# Mutating a minibinder against a ribonuclease P protein

The target is the protein component of ribonuclease P from Peptoniphilaceae, part of the enzyme that trims the 5′ ends of precursor tRNAs. All structures and effects on binding described here are computed predictions, plausible but not measured.

Target sequence: MDKKYFLKKDNDFKKVYKKRKTFGNRNYTLYIRRNGLDHSRMGFSINKKVGKAVVRNKIKRRLRVLYGEVFSNLPIGYDLVVVVKNNVPDMTFGEMKSSFNHLMRVSKMIKRDKRS

Starting design, a 94-residue minibinder: EEPYINIENKGEKPSKEEALKILSEAVKKMPKVAETNVIINLGDMDLQLFKYGNKVFMSLIIFDEKKDHPEPKMETVELKDLDLSKLIDKLFEQ

Predicted complex (target, then binder):
């Protein structure tokens, strides 16, 4: 994915935190702000209390994969920050994916699959 | 699968009385769901309640405007033996 689809600048994170909509579940908190761009961006916040650097980098890599999987279905014009809770290091990738997709659905960033 | 609830206020800081009202509503609804995340936006921080097993936890997520670091500070404690704990116990007795 192009780097422009990621939130990387500290000031951009701060803007989301100042004026935000908030959603969450047991494993993540999602902060959302309209950005005025022709595309959405996602950033990841992984506190040092979650684990050591190798653990945090593994989590970030997995979240980038999950972001890539839903990317084409995201609405345009939002800055999104995913904050990771302390229990995530103990989760499998499948558990992370299920919870991440749940977060996307409850925040209405992706629509529910209604095909049966 | 149980319903999910997400309770949040606007981005403006509530009064102490309003915050306690929101917490009381959240506690009343928490036993009715399998998974819950209750968030109160206090401006420069979020207060979050969530279940883990049969226990309720409170997290404070603190946004420091003056720090360059994009990562908010997070503190989590079990909610069991304060006035909020008594309120929760009282609500669950019904």
């Amino acid at each position: 994915m192009d780097k422009k689809y990621f939130l990387k600048k500290d000031n951009d994170f701060k803007k989301v935190y100042k004026k935000r909509k908030t959603f969450g579940n047991r494993n993540y908190t999602l902060y959302i702000r309209r950005n005025g761009l022709d595309h959405s961006r996602m950033g990841f916040s992984i506190n040092k209390k979650v684990g050591k650097a190798v653990v945090r980098n593994k989590i970030k890599r997995r979240l980038r994969v999950l972001y890539g999987e839903v990317f084409s279905n995201l609405p345009i014009g939002y800055d999104l920050v995913v904050v990771v809770k302390n229990n995530v290091p103990d989760m499998t990738f499948g558990e992370m994916k299920s919870s991440f997709n749940h977060l996307m659905r409850v925040s209405k960033m992706i629509k529910r699959d209604k095909r049966s | 699968e149980e319903p999910y609830i997400n309770i949040e206020n606007k981005g403006e800081k509530p009064s102490k009385e309003e915050a306690l009202k929101i917490l009381s509503e959240a506690v009343k609804k928490m036993p009715k769901v399998a998974e819950t995340n209750v968030i109160i936006n206090l401006g420069d921080m979020d207060l979050q309640l969530f279940k883990y097993g049969n226990k309720v936890f409170m997290s404070l997520i603190i946004f420091d405007e003056k720090k360059d670091h994009p990562e908010p500070k997070m503190e989590t404690v079990e909610l069991k033996d304060l006035d909020l704990s008594k309120l929760i116990d009282k609500l669950f007795e019904q």

The binder lays its β-strands against the target. Its Tyr4, Asn6, Glu35 and Asn37 form hydrogen bonds to the target backbone between Thr22 and Arg26. In the middle of the sheet, binder Asp46 pairs with target Arg20, and binder Gln48 reaches target Lys85. A binder loop and the fifth strand that follows it cover the target helix bearing Phe13, Lys14 and Tyr17, then extend to target Asn47 and Lys49. Each round mutates the baseline, meaning the best design so far, and is judged against it.

Round 1. The prediction for D68E is that binding stays about flat. In the binder loop, Asp68 forms a salt bridge with target Lys14. The longer glutamate keeps the charge but only grazes target Asp10 and Lys14, suggesting that this salt bridge contributes little. The starting design remains the baseline.

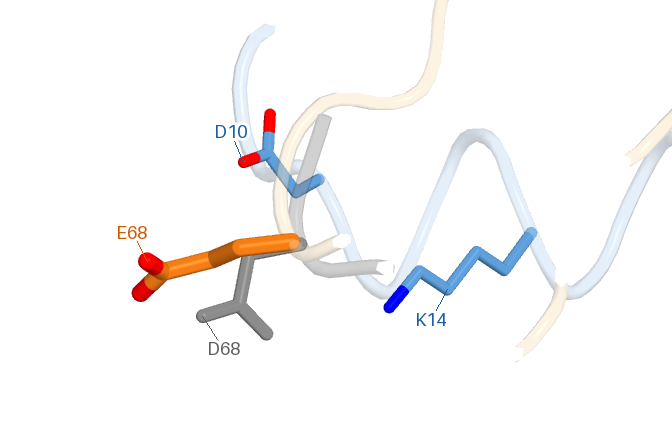
D68E beside target Asp10 and Lys14, with the old side chain in gray, the new one in orange and target residues in blue. These views use one predicted model apiece and draw its polar contacts as dashes; a bond that most other predictions lack is treated as absent in the text.

Round 2. Following F57Y+M74V, predicted binding is greatly enhanced. Binder position 57, on the fourth strand, makes no lasting target contact with either ring. On the fifth strand, Met74 only brushes the target, whereas Val74 rests against target Lys85 and hydrogen bonds through its backbone to target Asn86. Valine favors β-strands and may seat this one better, though neither mutation is tested alone. Both enter the baseline.

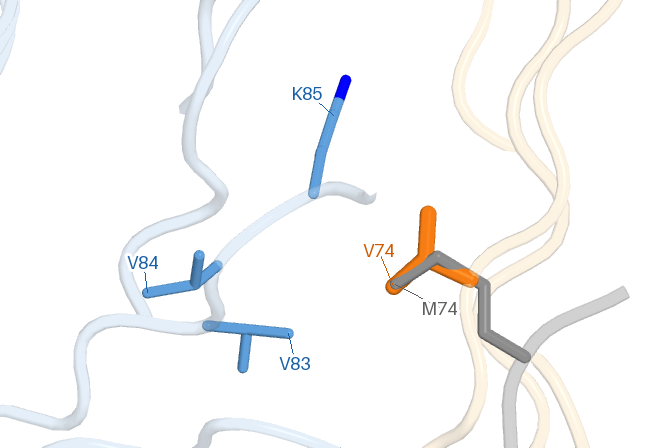
M74V with target Val83, Val84 and Lys85.

Round 3. With V74F, modelled binding worsens sharply. The phenylalanine still touches target Lys85 and Asn86, but its backbone hydrogen bond goes to target Lys49 instead of Asn86. Since valine also features in a better design than methionine does, a compact side chain seems to suit this stretch of strand. Val74 stays.

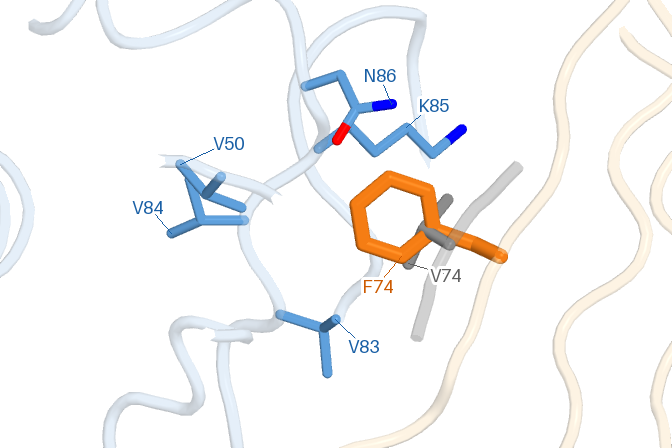
V74F among target Val50, Val83, Val84, Lys85 and Asn86.

Round 4. The Y4L+N6L variant is predicted to bind far more weakly than the baseline. On the binder's first strand, Tyr4 and Asn6 hydrogen bond to the backbone of target Gly24 and Thr22, respectively, and the tyrosine lies against target His102 and Val106. Leucine side chains cannot form such bonds: Leu4 keeps only the Val106 contact, and Leu6 has no stable partner. Either mutation could carry the cost, and neither is kept.

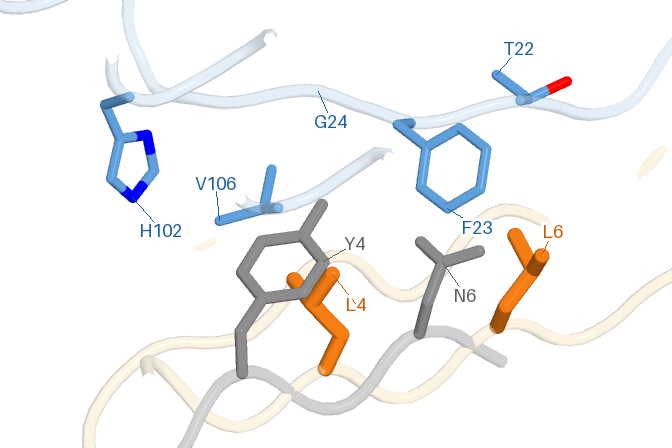
Y4L+N6L with target Thr22, Phe23, Gly24, His102 and Val106.

Round 5. If we introduce F63I, we can expect roughly steady binding. Isoleucine in this binder loop meets target Tyr17 and Tyr31, as phenylalanine does, so a nonaromatic hydrophobic group appears sufficient. Elsewhere, binder Tyr4 and Asn6 lose their hydrogen bonds to the target backbone while binder Asn37 gains bonds to the same residues, perhaps compensating. The baseline is unchanged.

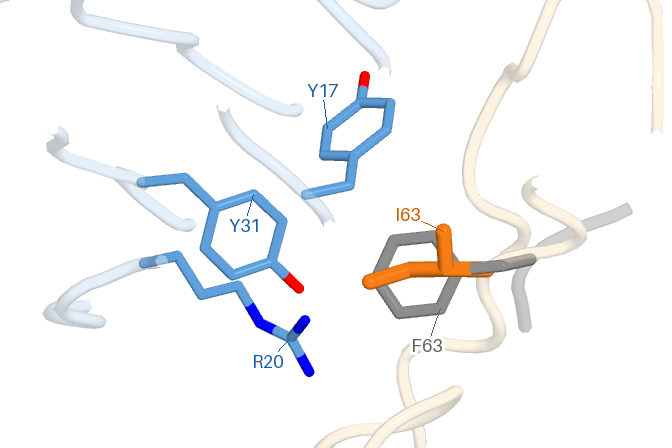
F63I near target Tyr17, Arg20 and Tyr31.

Round 6. The computed effect of Q48D is strongly unfavorable for binding. Gln48, on the binder's third strand, hydrogen bonds to target Thr29 and Lys85. The shorter aspartate makes a salt bridge with the lysine but loses the threonine, and binder Ser59 loses its own bond to that lysine. A charge within an interface must shed water, a cost the new pairing may not repay. Gln48 is retained.

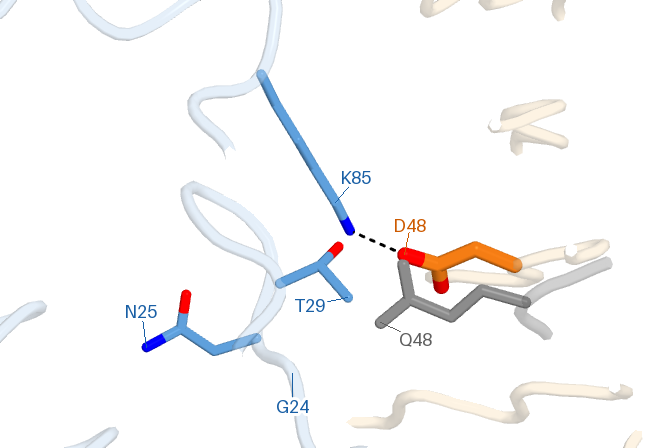
Q48D with target Gly24, Asn25, Thr29 and Lys85.

Round 7. For I39N, the call is that predicted binding stays about level. Ile39, on the binder's second strand, leans against target Thr22. Asparagine preserves that contact and adds a hydrogen bond to the threonine's backbone. The new bond may simply offset the loss of hydrophobic surface, and the mutation is not carried forward.

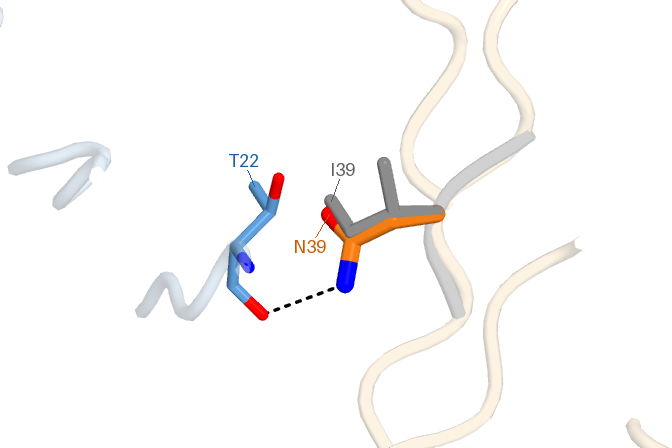
I39N beside target Thr22.

Round 8. Following Y4F, modelled binding is reduced. Removing the hydroxyl from binder Tyr4 eliminates its hydrogen bond to the backbone of target Gly24, and the remaining ring no longer settles against target His102 and Val106. The hydroxyl therefore seems to hold the ring in place. The baseline keeps its tyrosine.

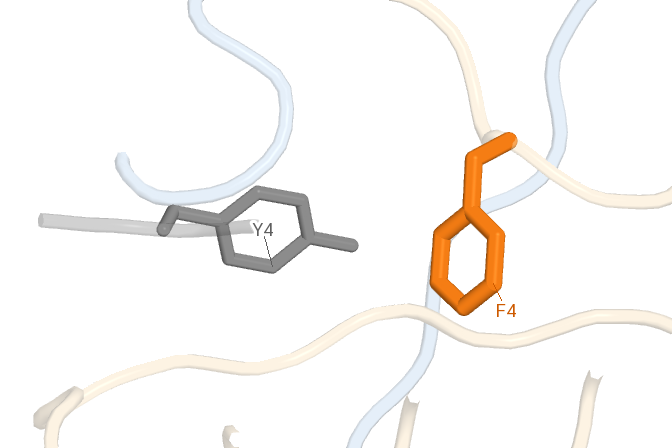
Y4F with the old binder laid onto the new pose and no target residue close enough to be drawn.

Round 9. When the mutation is S59D, predicted binding worsens greatly. Ser59, on the binder's fourth strand, hydrogen bonds to target Lys85. Aspartate turns this into a salt bridge, but binder Asn6 and Glu8 lose their bonds to the backbone of target Thr22. As at position 48, placing a carboxylate against this lysine appears to disturb more than it adds. Ser59 stays.

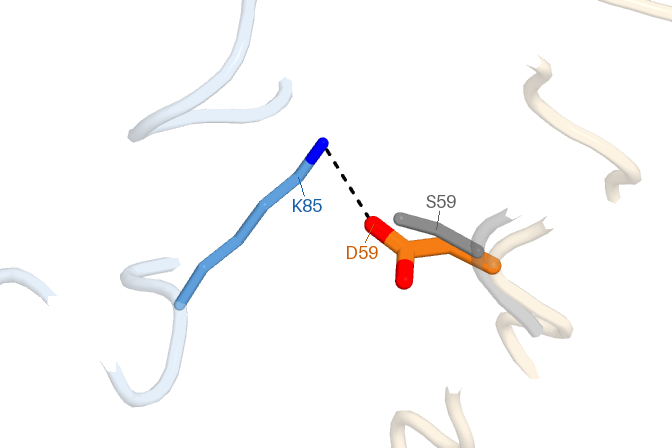
S59D beside target Lys85.

Round 10. The P72F variant is expected to bind more weakly than the baseline. Pro72, on the binder's fifth strand, touches target Tyr17 and Val83. Phenylalanine keeps both and also reaches target Tyr31, Ser45 and Val81, yet contacts with target Arg20, Phe23 and His102 are lost elsewhere. The bulky ring may improve local packing at the expense of the overall fit, and it is not adopted.

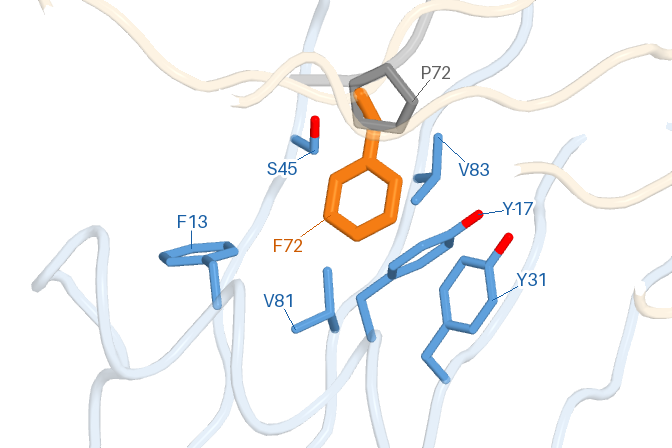
P72F among target Phe13, Tyr17, Tyr31, Ser45, Val81 and Val83.

Round 11. If we make T76E, the prediction is for much the same binding. Thr76, on the binder's fifth strand, scarcely reaches target Arg26 and Lys85, while glutamate forms salt bridges with both. Competition from water, or losses such as the bond between binder Gln48 and target Thr29, may cancel the benefit. The baseline stands.

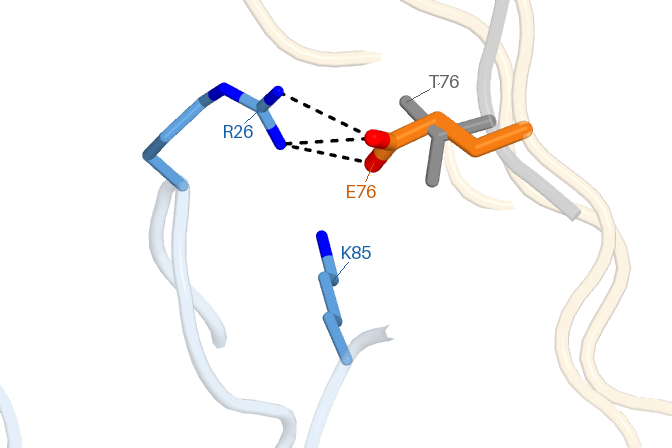
T76E with target Arg26 and Lys85.

Round 12. The predicted effect of P72V is strongly favorable for binding. Valine gives up proline's contact with target Tyr17 and only skims target Val83, Val84 and Lys85. The gains lie elsewhere: binder Gln48 and Phe50 engage target Asn25, and binder Tyr57 meets target Arg26. Valine restores a backbone NH and suits a strand without phenylalanine's bulk, which may let the whole sheet settle better. P72V joins the baseline.

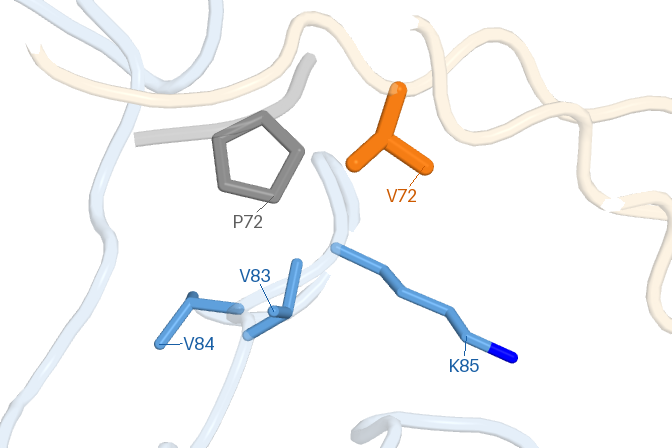
P72V near target Val83, Val84 and Lys85, with the old binder laid onto the new pose.

Round 13. The call for E71L is that modelled binding is far down. Glu71, on the binder's fifth strand, lies along target Lys49 and forms a salt bridge with it. Leucine keeps the contact but cannot pair with the charge, and hydrogen bonds from binder Asn6 and Glu35 also disappear. This salt bridge may help position the binder, and Glu71 is retained.

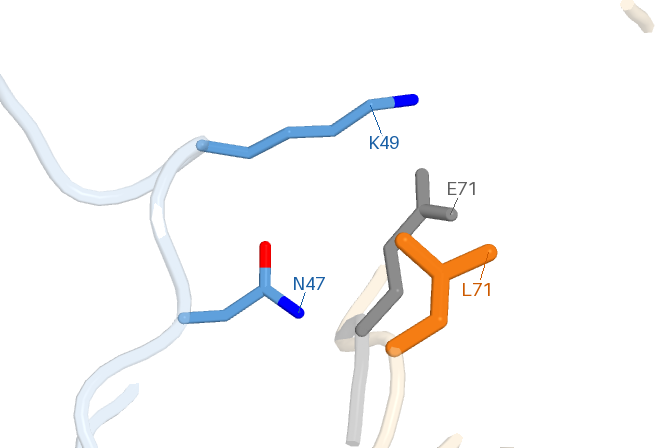
E71L with target Asn47 and Lys49.

Round 14. After I39V, computed binding is essentially unaltered. Valine is one carbon smaller than isoleucine and still sits against target Thr22. Together with the asparagine variant, this suggests that binder position 39 tolerates modest changes in size and polarity. The baseline keeps Ile39.

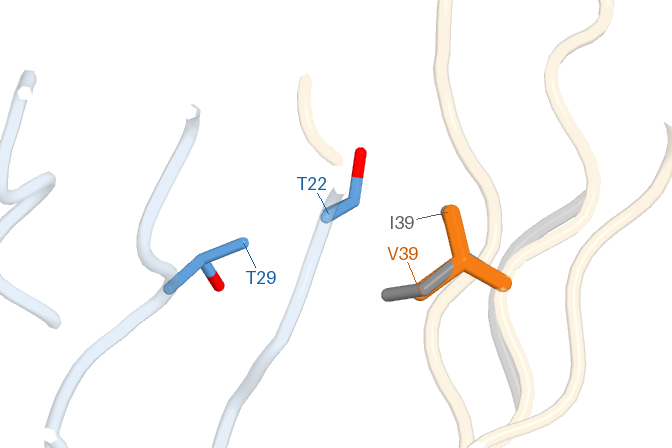
I39V with target Thr22 and Thr29.

Round 15. With H69F, predicted binding holds. His69, in the binder loop, contacts target Phe13 and Ser45 and hydrogen bonds to the serine. Phenylalanine loses that bond but spreads onto target Ile46 and Asn47, while the binder's backbone bond to Asn47 survives. The exchange of a polar interaction for more packing looks about even, and His69 stays.

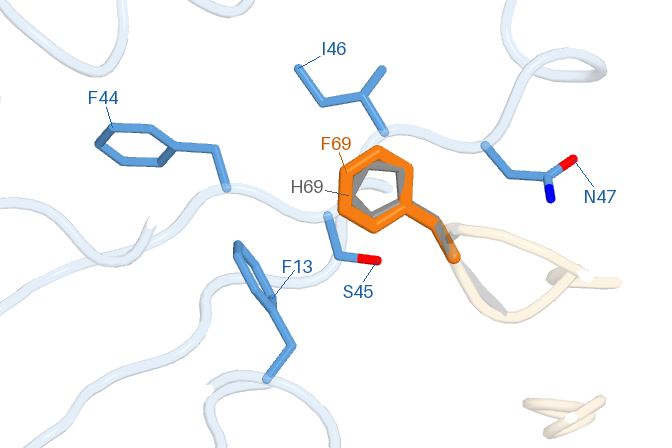
H69F among target Phe13, Phe44, Ser45, Ile46 and Asn47.

Round 16. The E65Q variant is modelled as binding far more weakly than the baseline. Glu65, in the binder loop, makes only glancing contact with target Lys14, and glutamine finds no consistent partner. The binder shifts its pose, and its Gln48 loses hydrogen bonds to target Asn25 and Thr29. Weaker attraction to this basic target could contribute, but the local contacts do not explain so large an effect. Glu65 is kept.

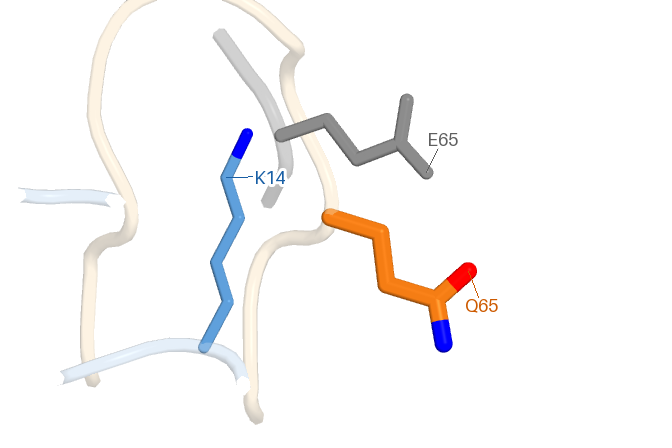
E65Q near target Lys14.

Round 17. If we introduce Y4L+D68Y, we can expect much looser binding. Binder Leu4 again touches only target Val106, giving up Gly24 and His102. In the loop, Tyr68 rests against target Asp10, replacing an aspartate that sits near this like charge in the current baseline. That exchange looks harmless, so suspicion falls on Y4L, although the pair does not isolate it. Neither mutation is kept.

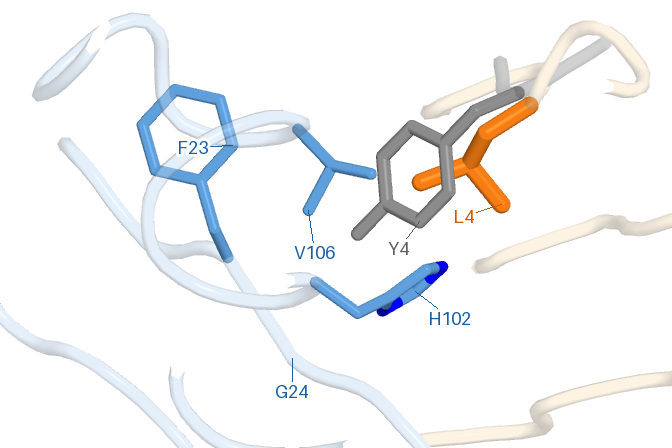
Y4L with target Phe23, Gly24, His102 and Val106.

Round 18. The computed effect of Y4V+F63V is highly unfavorable for binding. Binder Val63 maintains the contacts with target Tyr17 and Tyr31, but Val4 loses all of the tyrosine's partners and merely brushes target Arg112. The pose shifts, and binder Asn6 lets go of target Thr22 and Phe23. Earlier rounds point toward position 4, without clearing F63V. The baseline is unchanged.

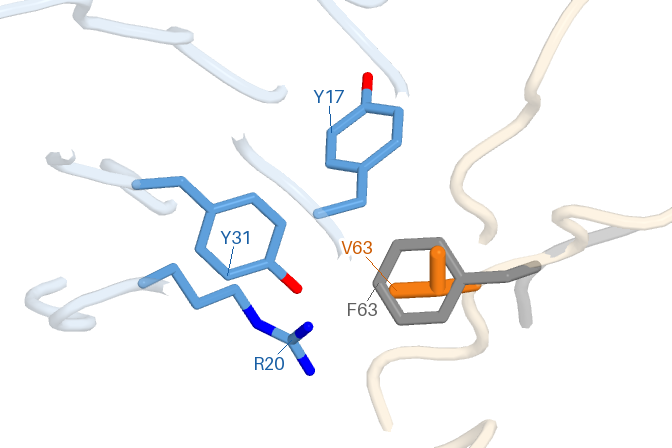
F63V near target Tyr17, Arg20 and Tyr31.

The best design in the series is the baseline set in round 12, carrying F57Y+P72V+M74V. It is predicted to bind far better than the start, and its interface is modelled with confidence.

Final design: EEPYINIENKGEKPSKEEALKILSEAVKKMPKVAETNVIINLGDMDLQLFKYGNKVYMSLIIFDEKKDHPEVKVETVELKDLDLSKLIDKLFEQ

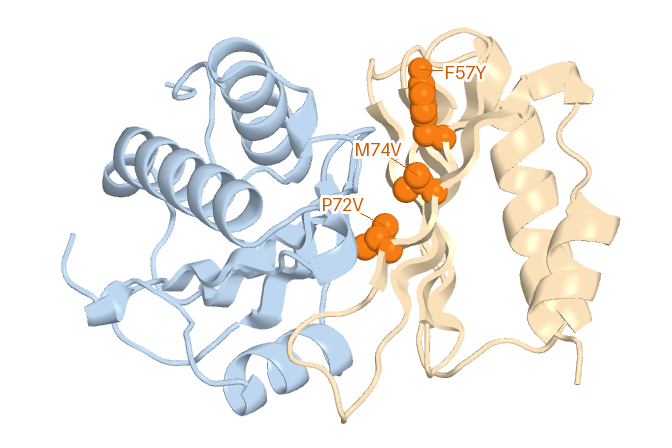
The whole final complex, with the target in pale blue, the binder in pale orange and the side chains that differ from the start as orange spheres.

The predictions favor a binder whose sheet offers hydrogen bonds to the target backbone from Thr22 to Asn25. Tyrosine is preferred at binder position 4, where it both bonds to target Gly24 and covers His102 and Val106; every variant lacking it fares worse. Binder Asn6 and Glu8 extend this network. Facing target Lys85, the neutral, polar Gln48 and Ser59 are strongly preferred to aspartate.

On the binder's fifth strand, the predictions favor compact valines at 72 and 74, the latter introduced together with Tyr57. They also favor keeping Glu71 opposite target Lys49 and Glu65 in the loop. There is more freedom at binder position 39, at 63, where isoleucine serves as well as phenylalanine, and at 69, where either ring tested fits. The changes to avoid are phenylalanine at 72 or 74, aspartate at 48 or 59, and loss of Tyr4 or of the charges at 65 and 71. An added salt bridge or a larger patch of contact does not by itself improve predicted binding, so judge each mutation by how the whole sheet sits against the target.